# Case study: a helical minibinder against 4-oxalocrotonate tautomerase

The surface that this minibinder covers on bacterial 4-oxalocrotonate tautomerase is a patchwork of loops and helical segments. It presents aromatic and aliphatic side chains, interspersed with polar groups and stretches of backbone available for hydrogen bonding. The binder has 87 residues and three helices, of which the first supplies most of the interface.

Target sequence: MPLTLTLTEGVLPAGQEQLAFTRLSDAMIKWHGWTGNAAITANIVGSIHILPVSQTFSGSQPASVAFVEWKVPAFAFSSREIQSGYIEEATSIIHAMSGGRQPRERIWVNVVHAVDGAWGIGGMALTNAQLAG

Starting binder sequence: GASSLDASKLTPQQATFVLMARYEPLLPRFLQARTEEEFERFIDRFRREVRRVAERFRGNPAGLEVVERSGREFERSFREEFRERNQ

Every structure and binding outcome here is computed, and nothing has been measured. Each design is made from, and compared with, the best sequence so far, called the incumbent. All substitutions are in the binder.

## R56N + E73H + R76N

With R56N + E73H + R76N, the modelled interaction gets much weaker. In the incumbent, R56 on helix 2 hydrogen-bonds to the backbone of target Q130 and L131. On helix 3, E73 rests against target N37 and bonds to the backbone of target A38, while R76 only grazes target G36. The variant cannot be placed reliably on the target, so its contacts are unknown. Lost backbone bonds are a plausible cause, but no single substitution can be blamed.

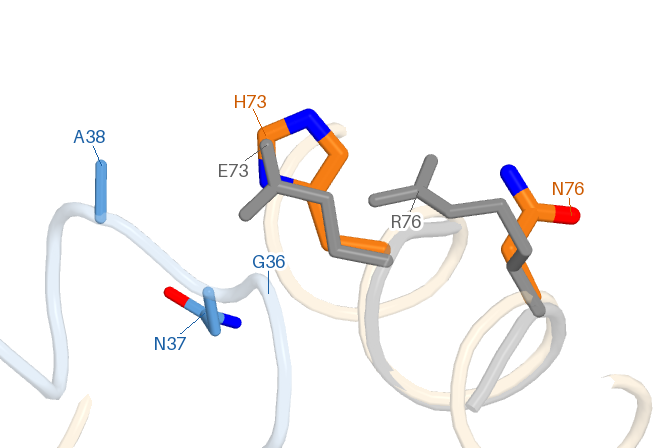
E73H and R76N are shown near target G36, N37 and A38, with old side chains gray, new ones orange and target residues blue. The close-ups each come from a single predicted structure, whose polar contacts are dashed; the text counts only contacts that most of the models share.

## L31N

L31N weakens the modelled interaction. The leucine, on helix 1, lies against target E81 and I82, and no dependable arrangement emerges for the variant. Asparagine is of similar size but polar, so it probably makes a poor partner for the isoleucine and the hydrocarbon stem of the glutamate.

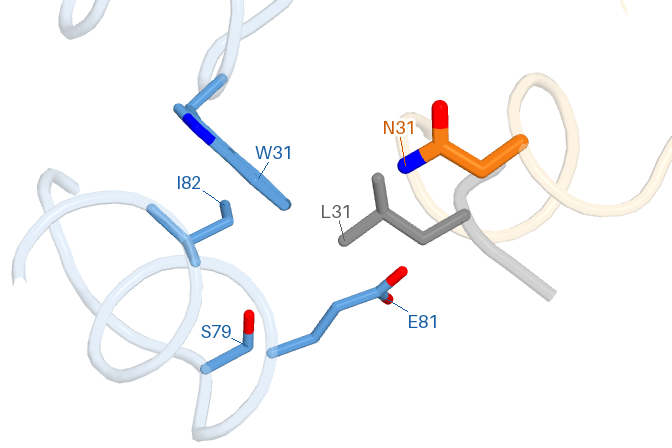
L31N is shown with target W31, S79, E81 and I82.

## F17I

The modelled interaction gets weaker with F17I. From helix 1, F17 reaches among target M1, N43, P73, F75, W119 and I121, a largely nonpolar cluster. Where the isoleucine would sit is uncertain, but a shorter, branched side chain presumably cannot span this site or meet its aromatic residues as a flat ring does.

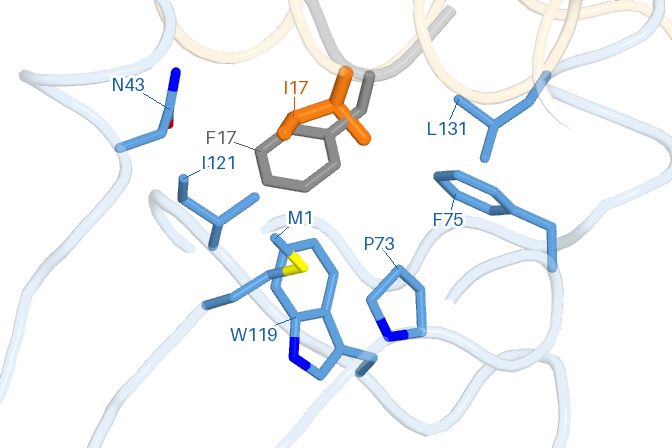
F17I appears among target M1, N43, P73, F75, W119 and I121.

## L27M + R56K + F74Y

Together, L27M + R56K + F74Y greatly weaken the modelled interaction. Binder L27 ordinarily contacts target H32 and I82, R56 bonds to the target backbone, and F74 lies over target G33, W34 and I40. Each substitution looks conservative, yet methionine is more flexible than leucine, lysine lacks arginine's broad array of hydrogen-bond donors, and tyrosine adds a hydroxyl. With no trustworthy model of the new complex, these effects cannot be separated.

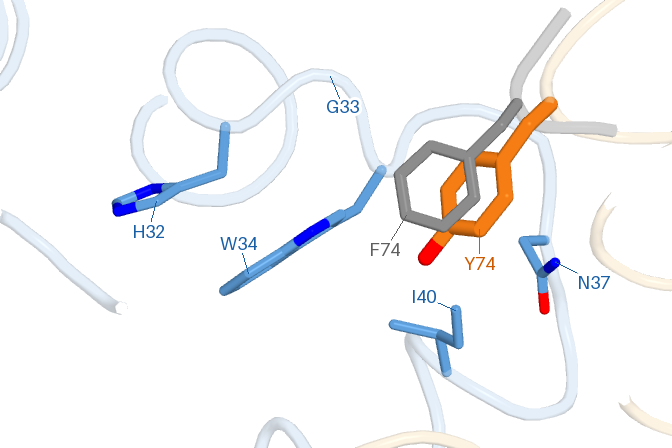
F74Y is shown beside target G33, W34 and I40.

## E24V

E24V makes the modelled interaction much weaker. On helix 1, E24 fits against target F75 and A76, and hydrogen-bonds to the backbone of target F77 and S78 as well as the S78 side chain. A carboxylate is well suited to gathering backbone NH groups and a hydroxyl from one loop. The variant's placement is unresolved, but a valine side chain can accept none of these bonds.

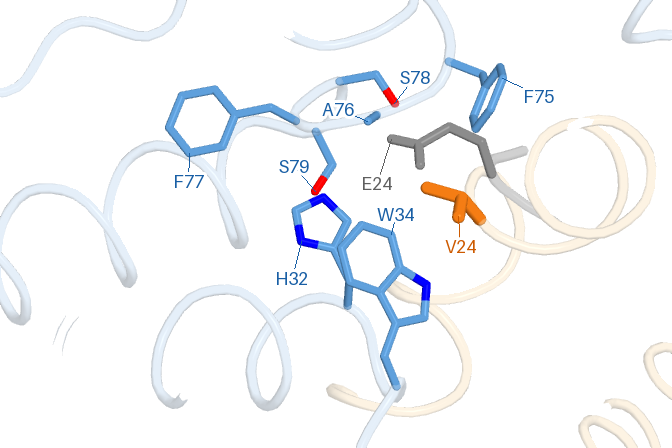
E24V is shown at the target loop containing F75, A76, F77 and S78.

## R56Y

R56Y gives a weaker modelled interaction. It removes the arginine that bonds to the backbone of target Q130 and L131, this time with no accompanying change, and leaves the binding geometry in doubt. Tyrosine's lone hydroxyl probably cannot replace a guanidinium group facing neighbouring carbonyls. The asparagine and lysine designs are consistent with this reading, although they do not isolate it.

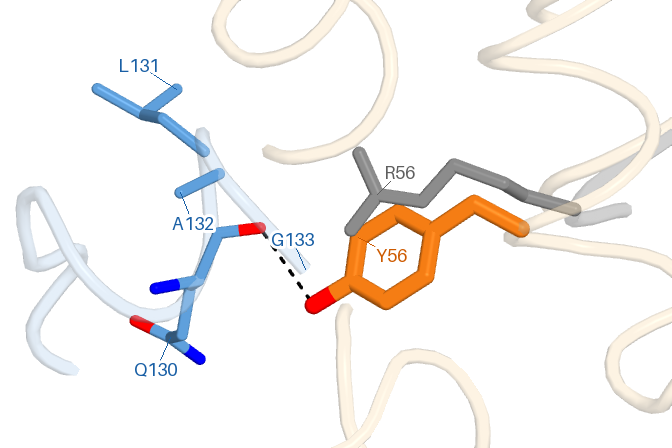
R56Y appears next to target Q130, L131, A132 and G133.

## M20I

With M20I, the modelled interaction weakens sharply. M20 extends from helix 1 between target M1, W34, I40 and F75; no reliable contacts can be assigned to its replacement. Both side chains are hydrophobic, which points to shape: unbranched methionine can thread between bulky neighbours, whereas isoleucine carries its bulk near the backbone.

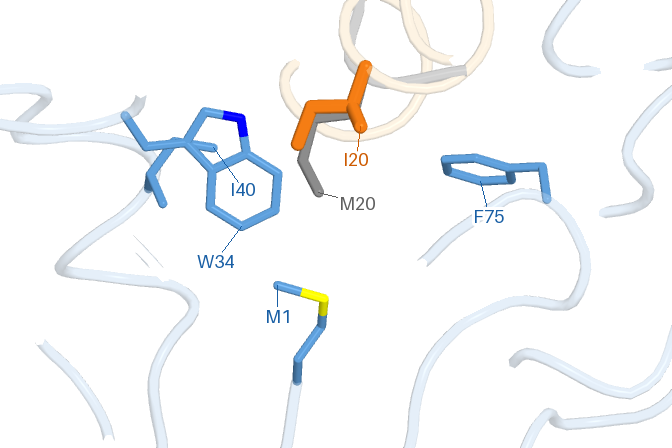
M20I is shown among target M1, W34, I40 and F75.

## E24H

E24H leaves the modelled interaction far weaker. The glutamate's bonds to target F77 and S78 are again at stake, and the prediction does not settle on a clear binding mode. Histidine can form hydrogen bonds, but its mostly neutral ring is unlikely to reproduce the charge and geometry of a carboxylate.

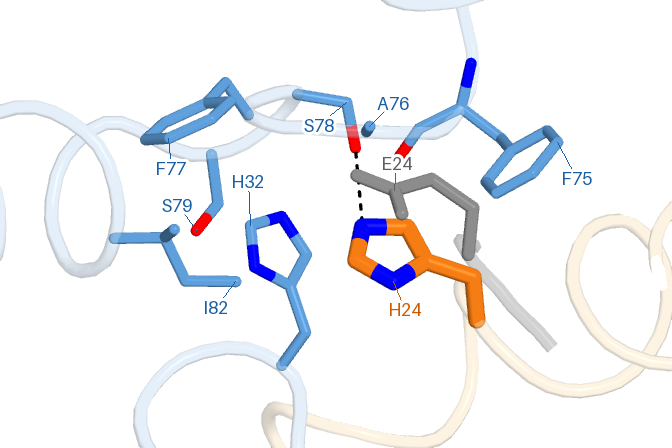
E24H is drawn with target F75, A76, F77 and S78.

## E24A

The modelled interaction is much weaker with E24A. Alanine cannot make glutamate's side-chain bonds to the target loop, and this complex too is poorly defined. Because alanine is small and favors helices, crowding is an unlikely explanation. Taken together, valine, histidine and alanine suggest that the carboxylate itself matters. The starting sequence is still the incumbent.

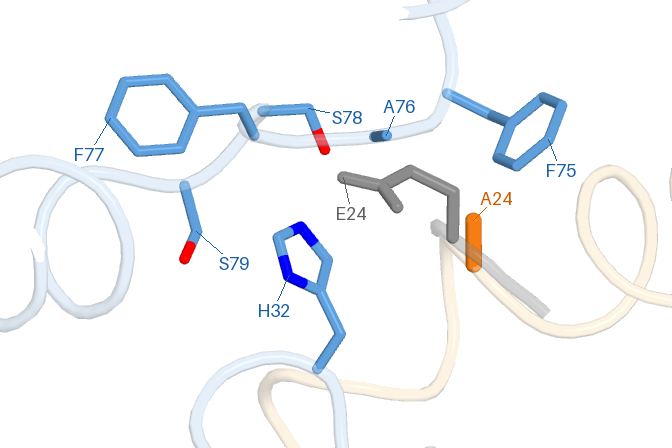
E24A appears beside target F75, A76, F77 and S78.

## F74A

F74A leaves the modelled interaction about the same and is not retained. Where the phenylalanine covers target G33, W34 and I40, alanine only brushes target G33 and N37. Binder S70 gains contact with target I40, which may compensate in part. A large interface residue can thus be dispensable in the prediction.

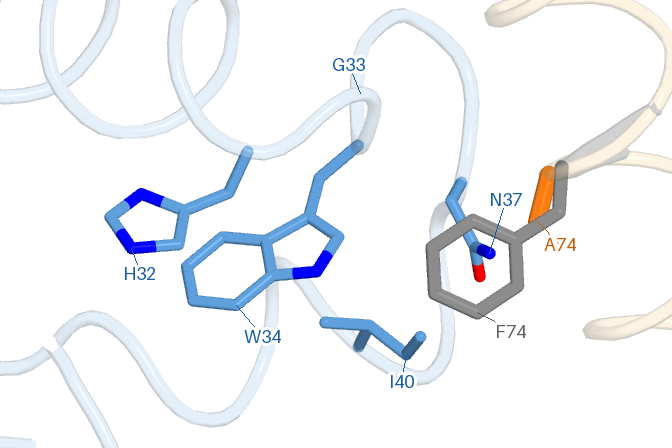
F74A is shown with target G33, W34, N37 and I40.

## Y23Q

Y23Q makes the modelled interaction much stronger, and this design becomes the incumbent. At this helix 1 position, both tyrosine and glutamine hydrogen-bond to the backbone of target H32. Elsewhere, binder L31 gains contact with target W31, while binder S3 and M20 lose target A129 and M1, respectively. A slimmer, flexible amide may make the same bond while letting the helix settle more comfortably, but the contacts do not explain the size of the gain.

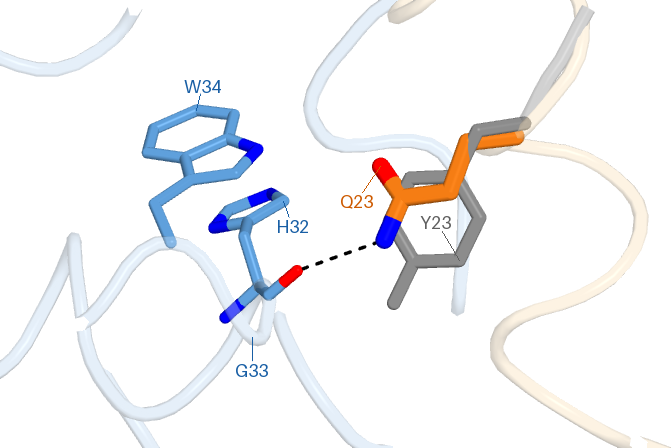
Y23Q is shown alongside target H32, G33 and W34.

## F39A + F74I + E81Q

With F39A + F74I + E81Q, the modelled interaction gets stronger, and all three substitutions join Y23Q in the incumbent. Binder position 39, on helix 2, has no persistent target contact before or after. I74 keeps the phenylalanine's contact with target W34 but gives up those with G33 and I40. Binder E81 leans against target K30, whereas Q81 hydrogen-bonds to that residue's backbone, plausibly because an amide can donate to a carbonyl and a carboxylate cannot. Binder Q23 also gains a bond to target W34. These new bonds may help, but the credit belongs to the set.

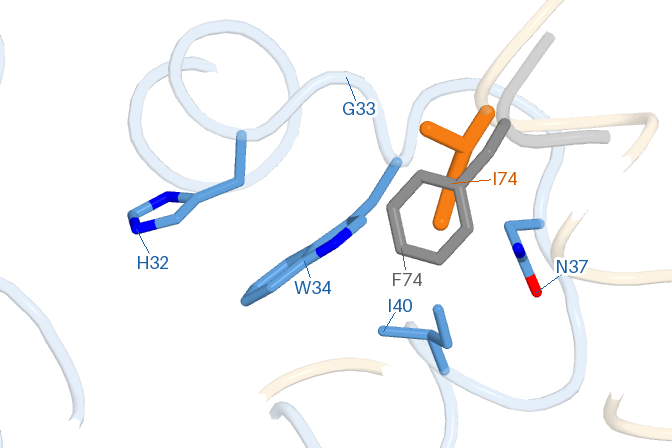
F74I is drawn near target G33, W34 and I40.

## S3P + L10Y + F78I

S3P + L10Y + F78I produces no appreciable change in the modelled interaction, so the incumbent stands. In the binder's opening loop, position 3 skims target Q130 as either residue. Y10 trades leucine's contact with target M124 for contact with target L126 and a bond to the Q130 backbone. On helix 3, F78 rests on target H32 and G33, whereas I78 scarcely reaches G33. Binder L5 shifts from target L126 and Q130 to G133, and binder Q14 picks up target M124 and L126. Gains and losses appear to balance.

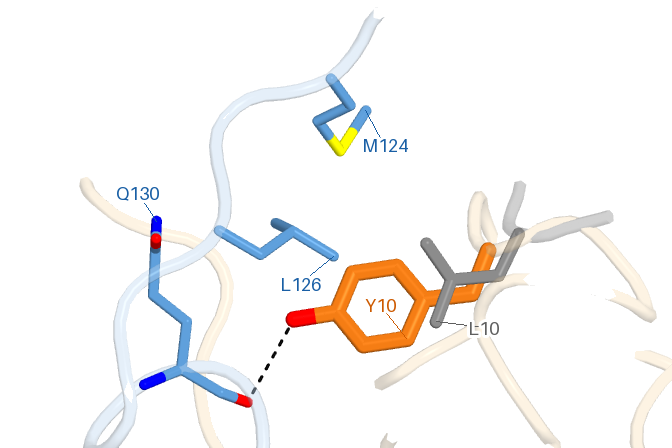
L10Y is shown with target M124, L126 and Q130.

## T16H

T16H greatly weakens the modelled interaction and is discarded. On helix 1, threonine sits against target A39 and I40 and hydrogen-bonds to target N43. Histidine keeps that bond and the I40 contact, but leans on N43 in place of A39. Binder M20 exchanges target I40 for M1, binder F17 gains target L131, and the backbone of binder Q13 bonds to target N43. The larger ring probably disturbs a close fit, which the added contacts do not repair.

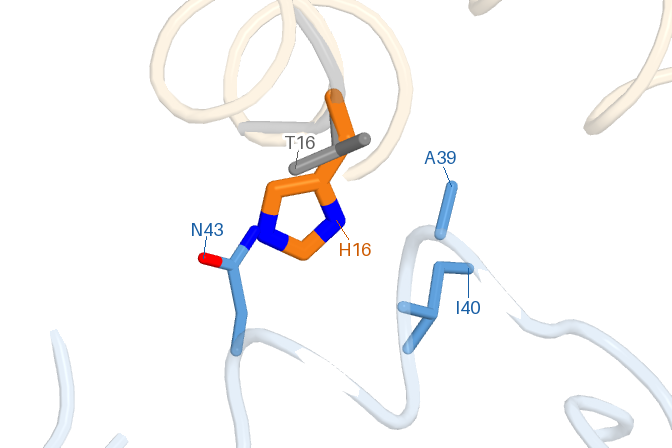
T16H appears beside target A39, I40 and N43.

## S3Y + Q13V + Q23M

The modelled interaction gets weaker with S3Y + Q13V + Q23M, and the incumbent is kept. Binder position 3 remains at the margin of target Q130. Q13, on helix 1, bonds to target N43 and contacts I121, while valine only grazes them. Likewise, M23 makes just glancing contact with target H32 and W34, where glutamine forms hydrogen bonds.

Binder F17, M20 and F30 gain contacts, whereas binder P28, S70 and F78 lose some. Removing the glutamines' hydrogen bonds is a likely cost, although neither substitution is tested alone.

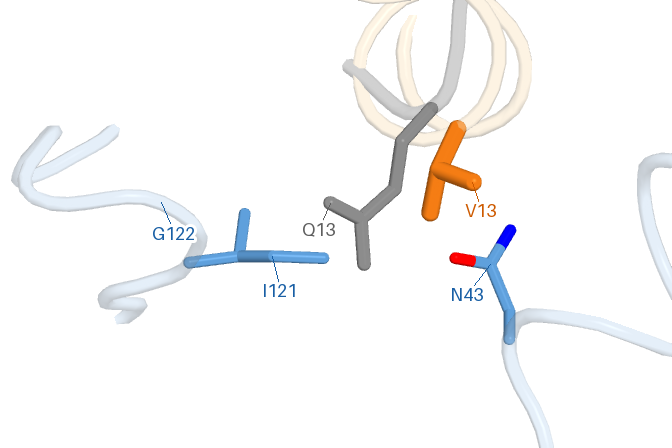
Q13V is shown near target N43, I121 and G122.

## A21Y

A21Y leaves the modelled interaction essentially unchanged and is not carried forward. The alanine on helix 1 meets target F75 and L131, and tyrosine extends this patch to target N128 and A132. Binder Q14 gains target M124, but binder L5 and V18 lose target L126 and L131, respectively. There seems to be room for a ring here, though it redistributes contact without a net benefit.

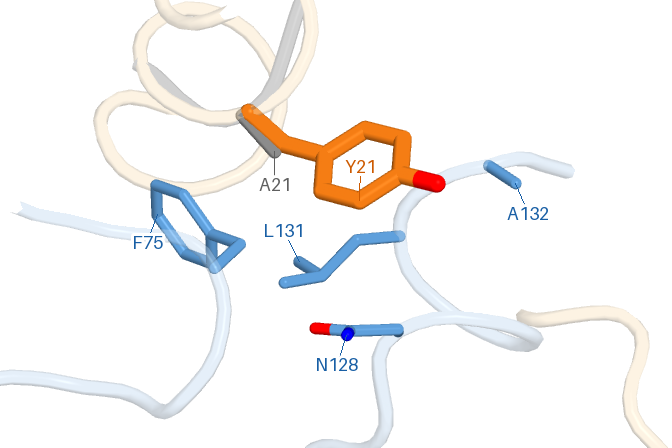
A21Y is drawn with target F75, N128, L131 and A132.

## R45E

R45E strengthens the modelled interaction and enters the incumbent. Neither residue at this helix 2 position makes lasting contact with the target. Elsewhere, binder E24 fits more closely against target S78 and binder F30 gains target G33, while binder P28 and F78 lose target S79 and G33, respectively. The charge reversal might act through overall electrostatics or the arrangement of the helices, but the contacts offer no direct explanation.

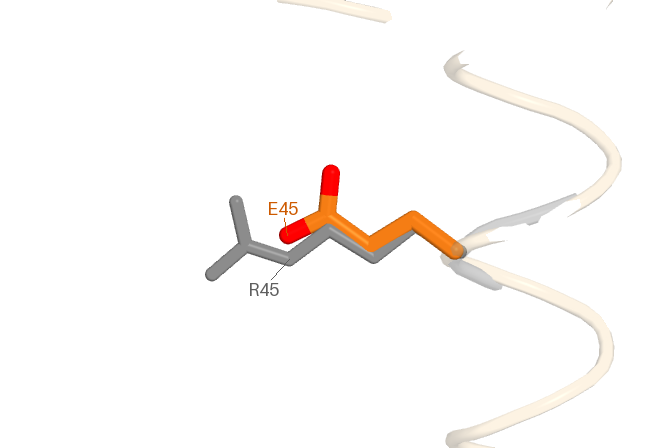
R45E is shown with no target residue close enough to be drawn.

## The resulting binder

The best design overall carries Y23Q + F39A + R45E + F74I + E81Q. Its modelled interaction is much stronger than that of the starting sequence, and its interface is predicted with confidence.

Final binder sequence: GASSLDASKLTPQQATFVLMARQEPLLPRFLQARTEEEAERFIDEFRREVRRVAERFRGNPAGLEVVERSGREIERSFREQFRERNQ

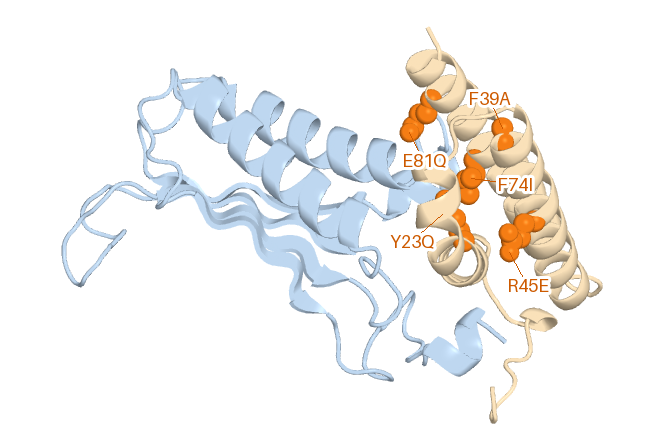
The whole final complex is shown with the target pale blue, the binder pale orange and the side chains that differ from the start as orange spheres.

## What this target wants from a binder

The predictions favor a helix that combines closely fitted nonpolar side chains with hydrogen bonds to the target backbone. On the binder, this means an aromatic F17 for the cluster around target F75 and W119, a flexible M20 between target W34 and I40, a nonpolar L31 beside target I82, and a compact T16 near target A39 and N43.

The favored polar anchors are a carboxylate at binder position 24 for target F77 and S78, glutamine at binder position 23 for target H32 and W34, and arginine at binder position 56 for the backbone of target Q130 and L131. Binder positions 21 and 74 are more forgiving of size. Binder E45 is favored despite lying away from the interface, while binder A39, I74 and Q81 are supported only as a group.

The changes to avoid in the binder are added bulk at 16, isoleucine at 17 or 20, a polar residue such as asparagine at 31, and replacement of E24 or R56. Exchanging the glutamines at 13 and 23 for hydrophobic residues also looks unfavorable, on less direct evidence.